Client: The target is the putative Se/S carrier protein-like domain-containing protein from Anaerococcus.

Target sequence: MKLVAGFDTTNDALLMENFCKNKKINGELIPVPEEFGAGCGLAFRFDDENFEKIKKILNDENISYKILKILDI

Starting antibody Fv: VH: QVQLVQSGAEVKKPGASVKVSCKASGYTSTSYWINWVRQAPRQGLEWMGMISFEDGETRYAQKFKDRVTMTRDTSTSTVYMELSSLRSEDTAVYYCARLNVVTRNGEVTDYWGQGTLVTVSS VL: DIVMTQTPLSLSVTPGQPASISCRSSESFLQRPDLIPLYWYLHKPGQPPQLLIYLLSKRASGVPDRFSGSGSGTDFTLKISRVEAEDVGVYYCMQRVQGPLTFGGGTKVEIK

The predicted pose of the binder on its target:
């Protein structure tokens, strides 16, 4: 199970990737899973299994995303 | 196996409404969106909107926002697209689709319904 | 909305010869080729659209390797290295850079 972020635009996906690199949060851009229904074709998969830690960091830094889901990928 | 089966062809007069169904089978998950795409004669493909099967959230293309309504019935695994105030320009084949599905082998595919011809004529 | 413009409108190809289809977007996409959410579809008469290429250059399940996609910025290309009779139909590019999803106008490919 992995935490995955979905976005409205590819620019937001790239901003997430850069943010995670700067904060040393492991993850990668992936093709958007069908569960998201977003118009953007990219999602970001977090490799860290501490989902609540990741969610807190994203909220504290006000990083733009449309949706977060936990997926088996 | 995953299938999307649509309702049969419809003939409508201008000003009427049409409701096309799309029944899903072979699914083990409800966490998917159904997209609706149409093609008018001698025209390209046009995305109309989508609905989440899980919670019924909808997103409509601006062109259709005032005339389209998408709903789902979880008990029958069916999604509906209703287009009101029909015009002759709405004559098209209407498709439902699950887009960008990752298979067990990690490959990507789509699943599309067979299409529903809607004819709007006086 | 992002407008996708395809050329040519139609293409008549001798069997076994290559074909090339262009798609141009109204906005510049990412410069990382492996992550550009540009898609190619084939729509054969009497069938629903078939996904050929996703994320610019990746082949969908079951798509033969004679199909390849490439491009950058605003200019994208689908190439068919050797056109076969089964490749006849209308080809569409589609973008998922941002909503709404939009398709190109289509390119009809015929056998000469």
């Amino acid at each position: 199970m992995k935490l995955v972020a979905g976005f409205d635009t590819t620019n937001d996906a790239l901003l997430m990737e850069n943010f995670c690199k700067n904060k040393k949060i492991n993850g990668e851009l992936i093709p958007v899973p069908e569960e998201f229904g977003a118009g953007c074709g990219l999602a970001f998969r977090f490799d860290d299994e501490n989902f609540e830690k990741i969610k807190k960091i994203l909220n504290d830094e006000n990083i733009s995303y449309k949706i977060l889901k936990i997926l088996d990928i | 196996q995953v299938q999307l089966v649509q309702s049969g062809a419809e003939v409508k007069k201008p000003g009427a409404s049409v409701k096309v169904s799309c029944k899903a089978s072979g699914y083990t998950s409800t966490s998917y969106w159904i997209n609706w795409v149409r093609q008018a004669p001698r025209q390209g493909l046009e995305w109309m909107g989508m609905i989440s099967f899980e919670d019924g959230e909808t997103r409509y293309a601006q062109k259709f926002k005032d005339r389209v309504t998408m709903t789902r019935d979880t008990s029958t695994s069916t999604v509906y697209m209703e287009l009101s105030s029909l015009r002759s320009e709405d004559t098209a084949v209407y498709y439902c689709a699950r887009l960008n599905v990752v298979t067990r082998n990690g490959e990507v595919t789509d699943y599309w319904g067979q299409g529903t011809l809607v004819t709007v004529s006086s | 909305d992002i407008v996708m413009t395809q050329t040519p409108l139609s293409l008549s190809v001798t069997p076994g010869q290559p074909a090339s289809i262009s798609c141009r977007s109204s906005e510049s996409f990412l410069q990382r080729p492996d992550l550009i959410p540009l898609y190619w579809y084939l729509h054969k008469p009497g069938q629903p659209p078939q996904l050929l290429i996703y994320l610019l250059s990746k082949r969908a399940s079951g798509v033969p390797d004679r199909f390849s996609g490439s491009g950058s910025g605003t200019d994208f290309t689908l190439k068919i290295s050797r056109v076969e009779a089964e490749d006849v139909g209308v080809y569409y590019c589609m973008q998922r850079v941002q909503g709404p999803l939009t398709f190109g106008g289509g390119t009809k490919v015929e056998i000469k």

Consultant: All the structures and binding outcomes here are computed predictions, not measurements.

Client: With each chain numbered sequentially, is light-chain P37H predicted to strengthen or weaken binding?

Consultant: It is predicted to weaken it greatly. The proline, in CDR-L1, rests against target T10 and G41. With histidine there is no reliably modelled complex, so the new contacts are unknown. A larger, polar ring may not fit here, or the loop may need proline's rigidity. The starting design stays.

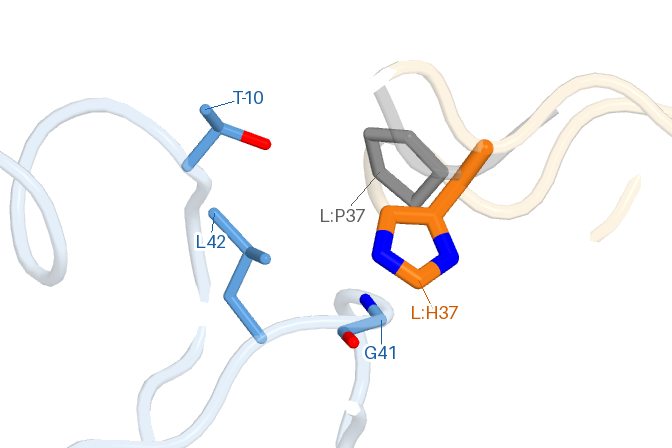
Light-chain P37H is shown with the old side chain in gray, the new one in orange, and target T10, G41 and L42 in blue. Here and below, any dashes link polar atoms that lie close in one sampled model; the text counts only contacts that most of the models share.

Client: Is light-chain L101S likely to make the binder stickier?

Consultant: No, predicted binding is about unchanged. This CDR-L3 leucine lies against target G39, while the smaller serine makes no lasting contact. That suggests the leucine's contact contributes little. The substitution is not kept.

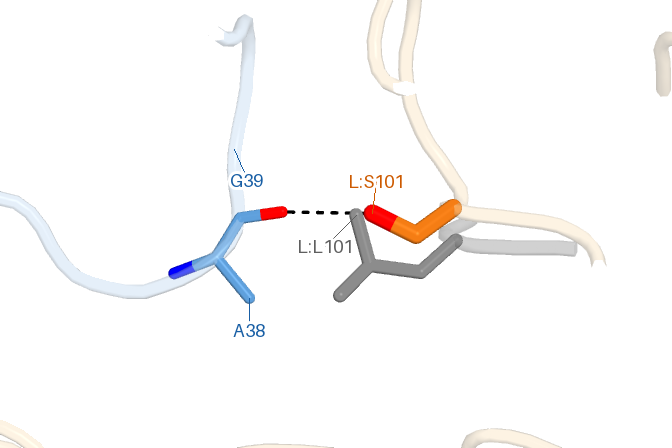
Light-chain L101S is shown with target A38 and G39.

Client: Does the light-chain G99K variant bind more tightly than the starting design in the predictions?

Consultant: No, it is predicted to bind less tightly. The CDR-L3 glycine only grazes target D8 and G39, and lysine only grazes A38 and G39. It forms no salt bridge, so it may bring a long, charged side chain to the interface with nothing to repay the cost. Glycine stays.

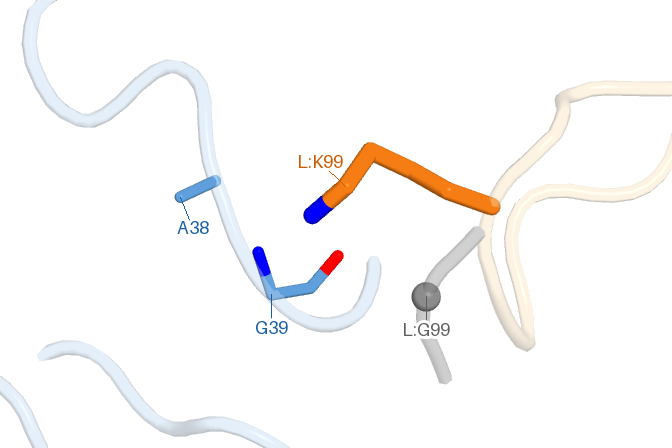
Light-chain G99K is shown with target A38 and G39.

Client: Is heavy-chain N100Q predicted to strengthen or weaken binding?

Consultant: It is predicted to strengthen it. The asparagine, in CDR-H3, hydrogen-bonds to the backbone of target V32. Glutamine keeps that bond and also packs against target P31. Its extra methylene probably supplies reach and a little nonpolar surface while preserving the amide. This becomes the best design so far.

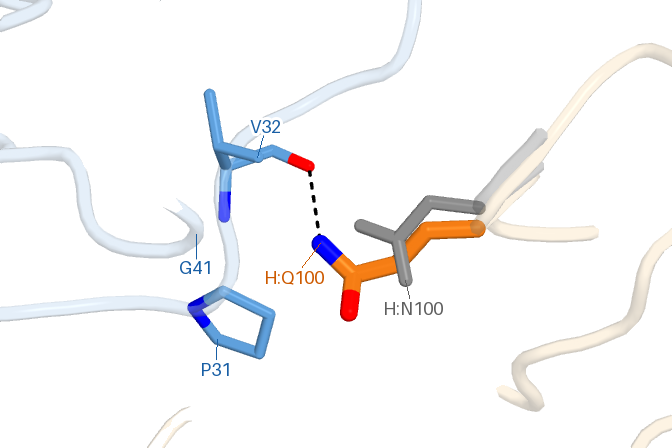
Heavy-chain N100Q is shown with target P31, V32 and G41.

Client: Is light-chain L35N/P37L likely to make that design stickier?

Consultant: No, it is predicted to be far less sticky. In CDR-L1, N35 still meets target L29 and L42, but sets a polar amide against those leucines. Light-chain position 37 trades target T10 for L42 while staying on G41.

The binder also shifts. Heavy-chain V102 reaches target P33, heavy-chain R104 pairs with target D72, and light-chain R96 bonds to the target A38 backbone. However, heavy-chain W33 loses its hydrogen bond to target E35 and its packing with E35 and F36. Those losses may outweigh the gains, though neither substitution can be blamed alone. Both are dropped.

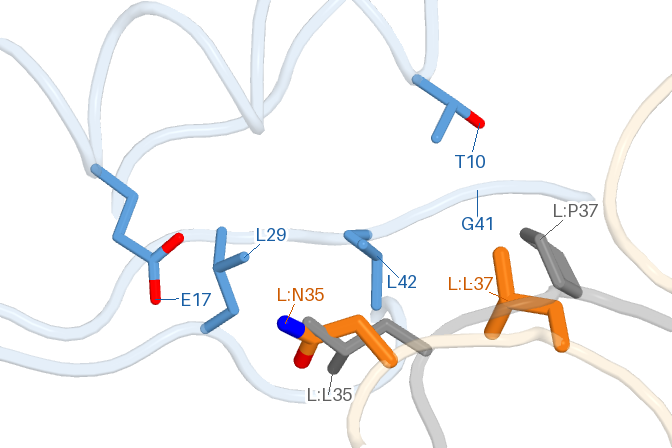
Light-chain L35N/P37L is shown with target T10, E17, L29, G41 and L42.

Client: Is heavy-chain E54S with light-chain G99Y expected to bind more tightly than the best design so far?

Consultant: No, it is expected to bind much less tightly. In CDR-H2, E54 only brushes target K69, and serine has no stable contact. In the best design so far, light-chain G99 makes a backbone-to-backbone hydrogen bond with target G39, a residue tyrosine hardly touches. Packing is also lost between heavy-chain W33 and target E35, and between heavy-chain Q100 and target P31. The bulky ring may unsettle the fit, but its effect is not isolated. Neither substitution is kept.

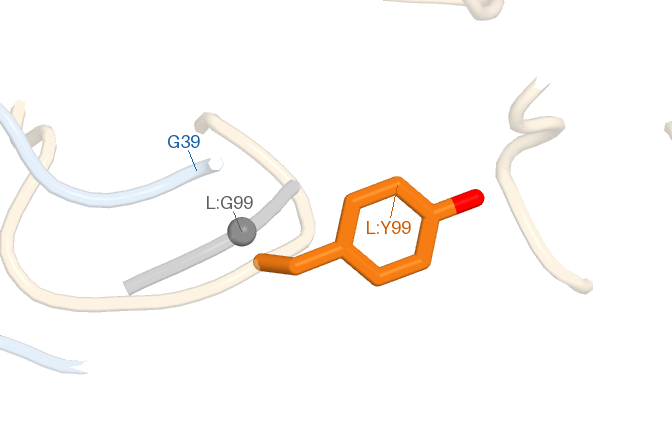
Light-chain G99Y is shown with target G39.

Client: Is heavy-chain Y32F with light-chain G99L predicted to strengthen or weaken binding?

Consultant: The pair is predicted to strengthen it. In CDR-H1, phenylalanine lies against target E34 as tyrosine does, so that contact appears not to need the hydroxyl. Leucine replaces glycine's backbone hydrogen bond to target G39 with packing, plausibly because a target glycine leaves exposed backbone for a nonpolar side chain to cover.

Elsewhere, heavy-chain R59 gains a salt bridge with target D8, and light-chain P37 and L55 both settle against target L42. The credit belongs to the pair, and both substitutions enter the best design so far.

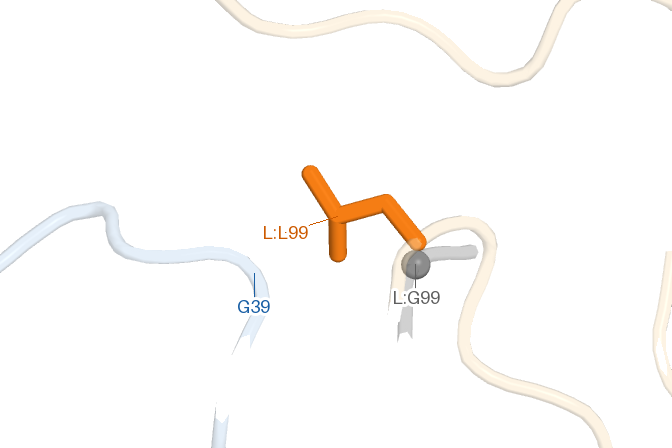
Light-chain G99L is shown with target G39.

Client: Is light-chain R96S likely to make the binder stickier?

Consultant: No, the prediction is far less sticky. This CDR-L3 arginine hydrogen-bonds to the backbone of target A38, lies along C40 and G41, and bonds through its own backbone to G41. Serine merely skims target A38 through G41, and is probably too short to hold that loop.

Heavy-chain R59 also loses its links to target D8 and G37, and heavy-chain W33 its packing with target E35. New contacts from heavy-chain M50 and light-chain L35 and Q98 apparently cannot compensate. Arginine stays.

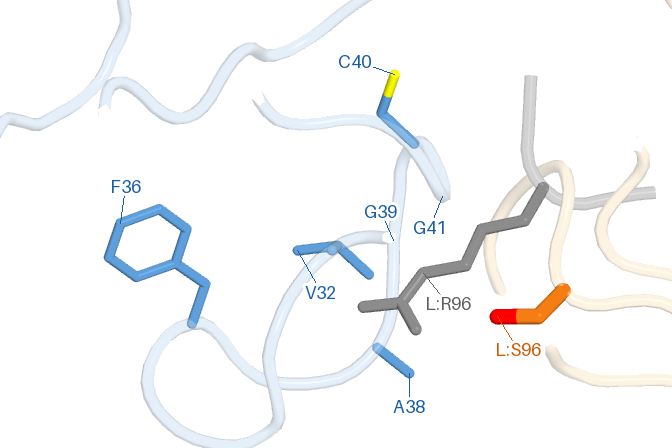
Light-chain R96S is shown with target V32, F36, A38, G39, C40 and G41.

Client: Is heavy-chain S29F/S31K with light-chain L30D modelled to bind more tightly than the best design so far?

Consultant: Yes, it is modelled to bind more tightly. In CDR-H1, S29 has no persistent contact, whereas phenylalanine packs against target E34 and E35, perhaps covering the nonpolar stems of those glutamates. Heavy-chain S31 rests on E35, while lysine only grazes E34 and E35. Its positive charge could still suit this acidic patch, although no salt bridge appears.

In CDR-L1, L30D gives up packing with target N11 and L14, so its contacts explain no gain. The new ring is a plausible contributor, but no substitution is tested alone. All three carry forward.

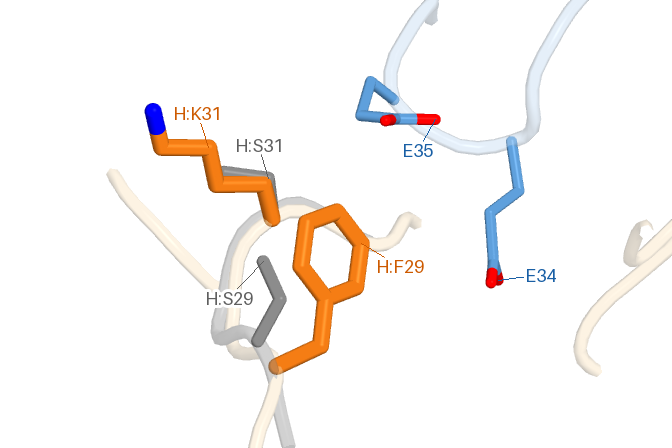
Heavy-chain S29F/S31K is shown with target E34 and E35.

Client: Is heavy-chain Q100L with light-chain Q31W/L55T predicted to strengthen or weaken binding?

Consultant: It is predicted to weaken it sharply. Heavy-chain Q100 now packs against target P31 and hydrogen-bonds to the backbones of V32 and G41. Leucine's side chain cannot make those bonds and loses steady contact. In CDR-L2, L55T gives up target P31 and L42, and light-chain P37 also leaves L42.

In CDR-L1, Q31 touches target L14, while tryptophan covers T10, N11 and L14 and hydrogen-bonds to N11. That broader contact seems unable to offset the losses around target P31 and L42. The variant is set aside.

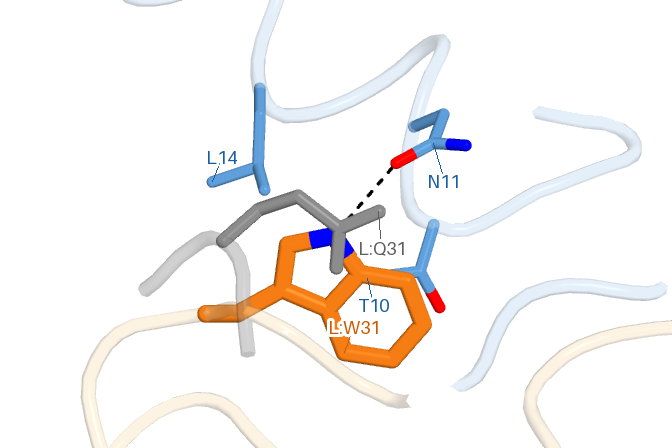
Light-chain Q31W is shown with target T10, N11 and L14.

Client: Is heavy-chain Q100D alone likely to make the binder stickier?

Consultant: No, it is expected to be much less sticky. Glutamine's packing with target P31 and its bonds to V32 and G41 disappear, leaving aspartate in faint contact with V32 and E34. Aspartate is shorter, cannot donate a side-chain hydrogen bond, and brings negative charge near target E34, any of which could hurt. Glutamine stays.

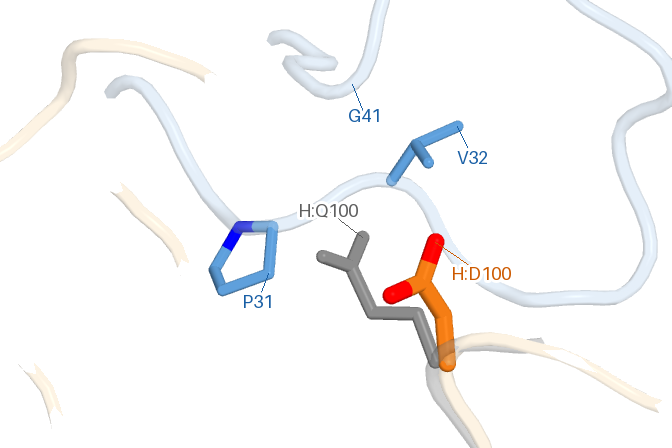
Heavy-chain Q100D is shown with target P31, V32 and G41.

Client: Is heavy-chain R59Y/R98S with light-chain L55G predicted to bind more tightly than the best design so far?

Consultant: No, it is predicted to bind far less tightly. R59, in CDR-H2, forms a salt bridge with target D8 and bonds to the G37 backbone, despite sitting near the like charge of target K66. R98, in CDR-H3, pairs with target E34, and light-chain L55 covers target P31 and L42.

The variant has no dependable modelled arrangement, so its contacts cannot be read. Removing those positive charges and the leucine together plausibly costs too much, but their shares are unknown. Nothing carries forward.

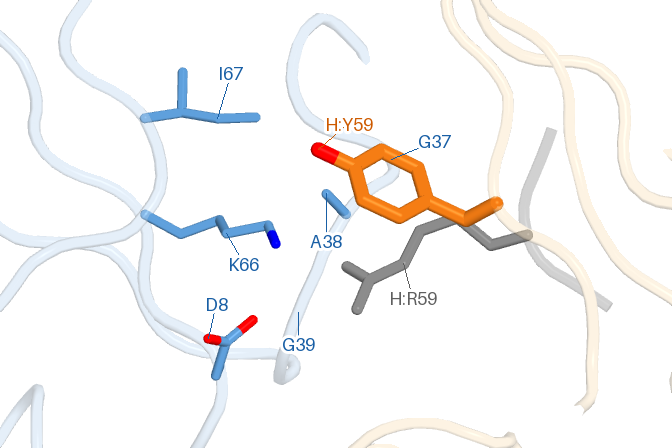
Heavy-chain R59Y is shown with target D8, G37, A38, G39, K66 and I67.

Client: Is heavy-chain W33Y with light-chain L55Y predicted to strengthen or weaken binding?

Consultant: It is predicted to weaken it greatly. The CDR-H1 tryptophan spans target E35, F36 and G37 and hydrogen-bonds to the E35 backbone. The smaller tyrosine keeps only F36 and G37. Light-chain Y55 keeps target P31, trades L42 for G41, and bonds to the V32 and G41 backbones.

Heavy-chain Q100 loses its own bond to G41, which hints at competition with that tyrosine. Heavy-chain F29 leaves target E34, and heavy-chain R59 loses its bond to target G37, though heavy-chain M50 and light-chain R32 and L35 gain packing. Either substitution could be responsible, and neither is kept.

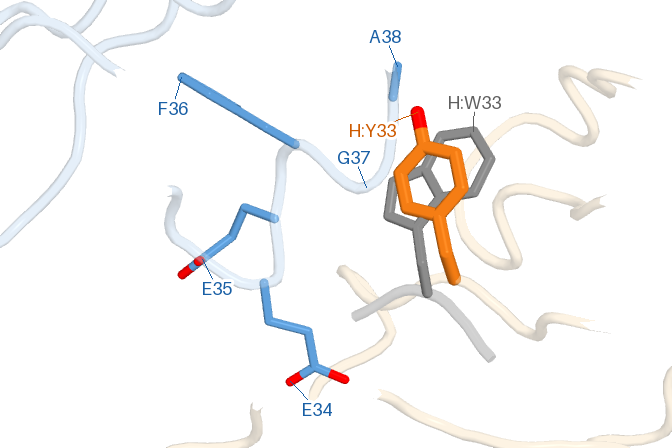
Heavy-chain W33Y is shown with target E34, E35, F36, G37 and A38.

Client: Is light-chain L35S likely to make the binder stickier?

Consultant: No, it is predicted to be far less sticky. Leucine lies across target L29 and L42, both in strands, while serine reaches only L42. The salt bridge from heavy-chain R59 to target D8 also goes. Together with the earlier variant containing L35N, this suggests that the patch needs a sizeable nonpolar partner. Leucine stays.

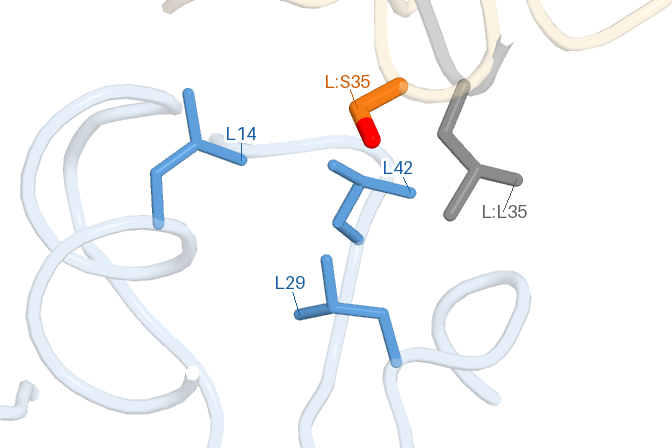
Light-chain L35S is shown with target L14, L29 and L42.

Client: Is heavy-chain E54S/Q100N/V108A expected to bind more tightly than the best design so far?

Consultant: No, it is expected to bind less tightly. Asparagine keeps the bond to target V32 but loses the bond to G41 and the packing with P31. E54S removes only a glancing contact with target K69, and CDR-H3 position 108 has no stable contact before or after. Heavy-chain F29 also slips off target E34. Q100N is the likeliest cause, since the reverse substitution alone improves predicted binding. The variant is not kept.

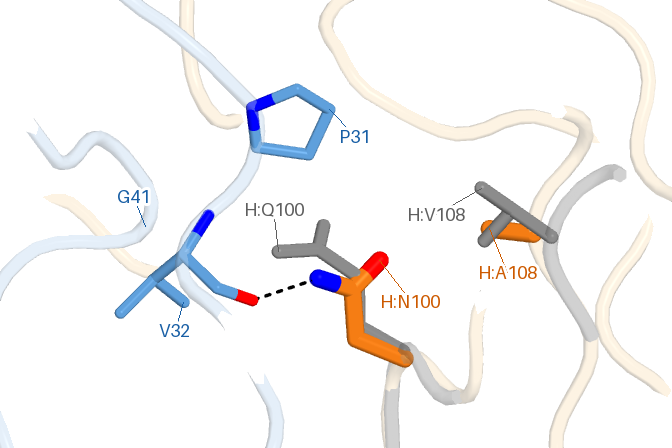
Heavy-chain Q100N/V108A is shown with target P31, V32 and G41.

Client: Which design is best overall?

Consultant: The one combining heavy-chain S29F/S31K/Y32F/N100Q with light-chain L30D/G99L. It is predicted to bind far better than the starting design, and its interface is modelled with confidence.

Final design: VH: QVQLVQSGAEVKKPGASVKVSCKASGYTFTKFWINWVRQAPRQGLEWMGMISFEDGETRYAQKFKDRVTMTRDTSTSTVYMELSSLRSEDTAVYYCARLQVVTRNGEVTDYWGQGTLVTVSS VL: DIVMTQTPLSLSVTPGQPASISCRSSESFDQRPDLIPLYWYLHKPGQPPQLLIYLLSKRASGVPDRFSGSGSGTDFTLKISRVEAEDVGVYYCMQRVQLPLTFGGGTKVEIK

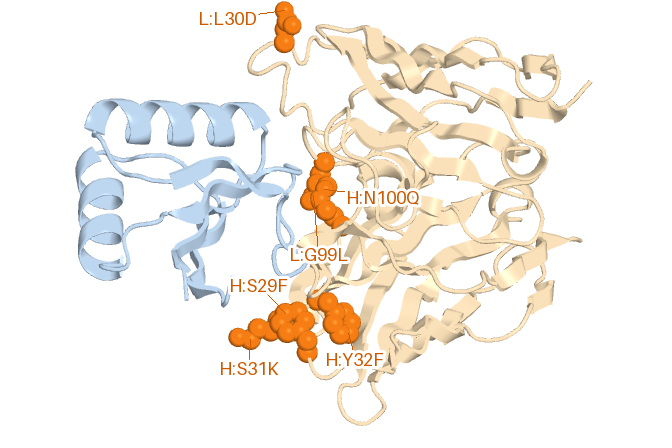
The whole final complex is shown with the target in pale blue, the binder in pale orange, and side chains that differ from the start as orange spheres.

Client: What does this target want from a binder?

Consultant: The predictions favor a binder that follows the target from P31 to L42, hydrogen-bonding to its backbone and covering its nonpolar surfaces. Single substitutions give the clearest support: long hydrogen-bond donors at heavy-chain Q100 and light-chain R96, a hydrophobic light-chain L35 against target L29 and L42, and a compact light-chain P37 by target T10 and L42.

With less certainty, because the substitutions come in groups, they favor aromatic heavy-chain F29, F32 and W33 along target E34 to G37, and positive heavy-chain R59 and R98 opposite target D8 and E34. The same caution applies to light-chain L55 against target P31 and L42, and light-chain L99 against target G39.

They disfavor shortening the long donors, placing an acid at heavy-chain 100, making light-chain 35 polar, enlarging light-chain 37, and putting lysine or possibly tyrosine at light-chain 99. Light-chain 101 tolerates serine, but variants that gain new contacts while giving up the central ones are predicted to bind less well.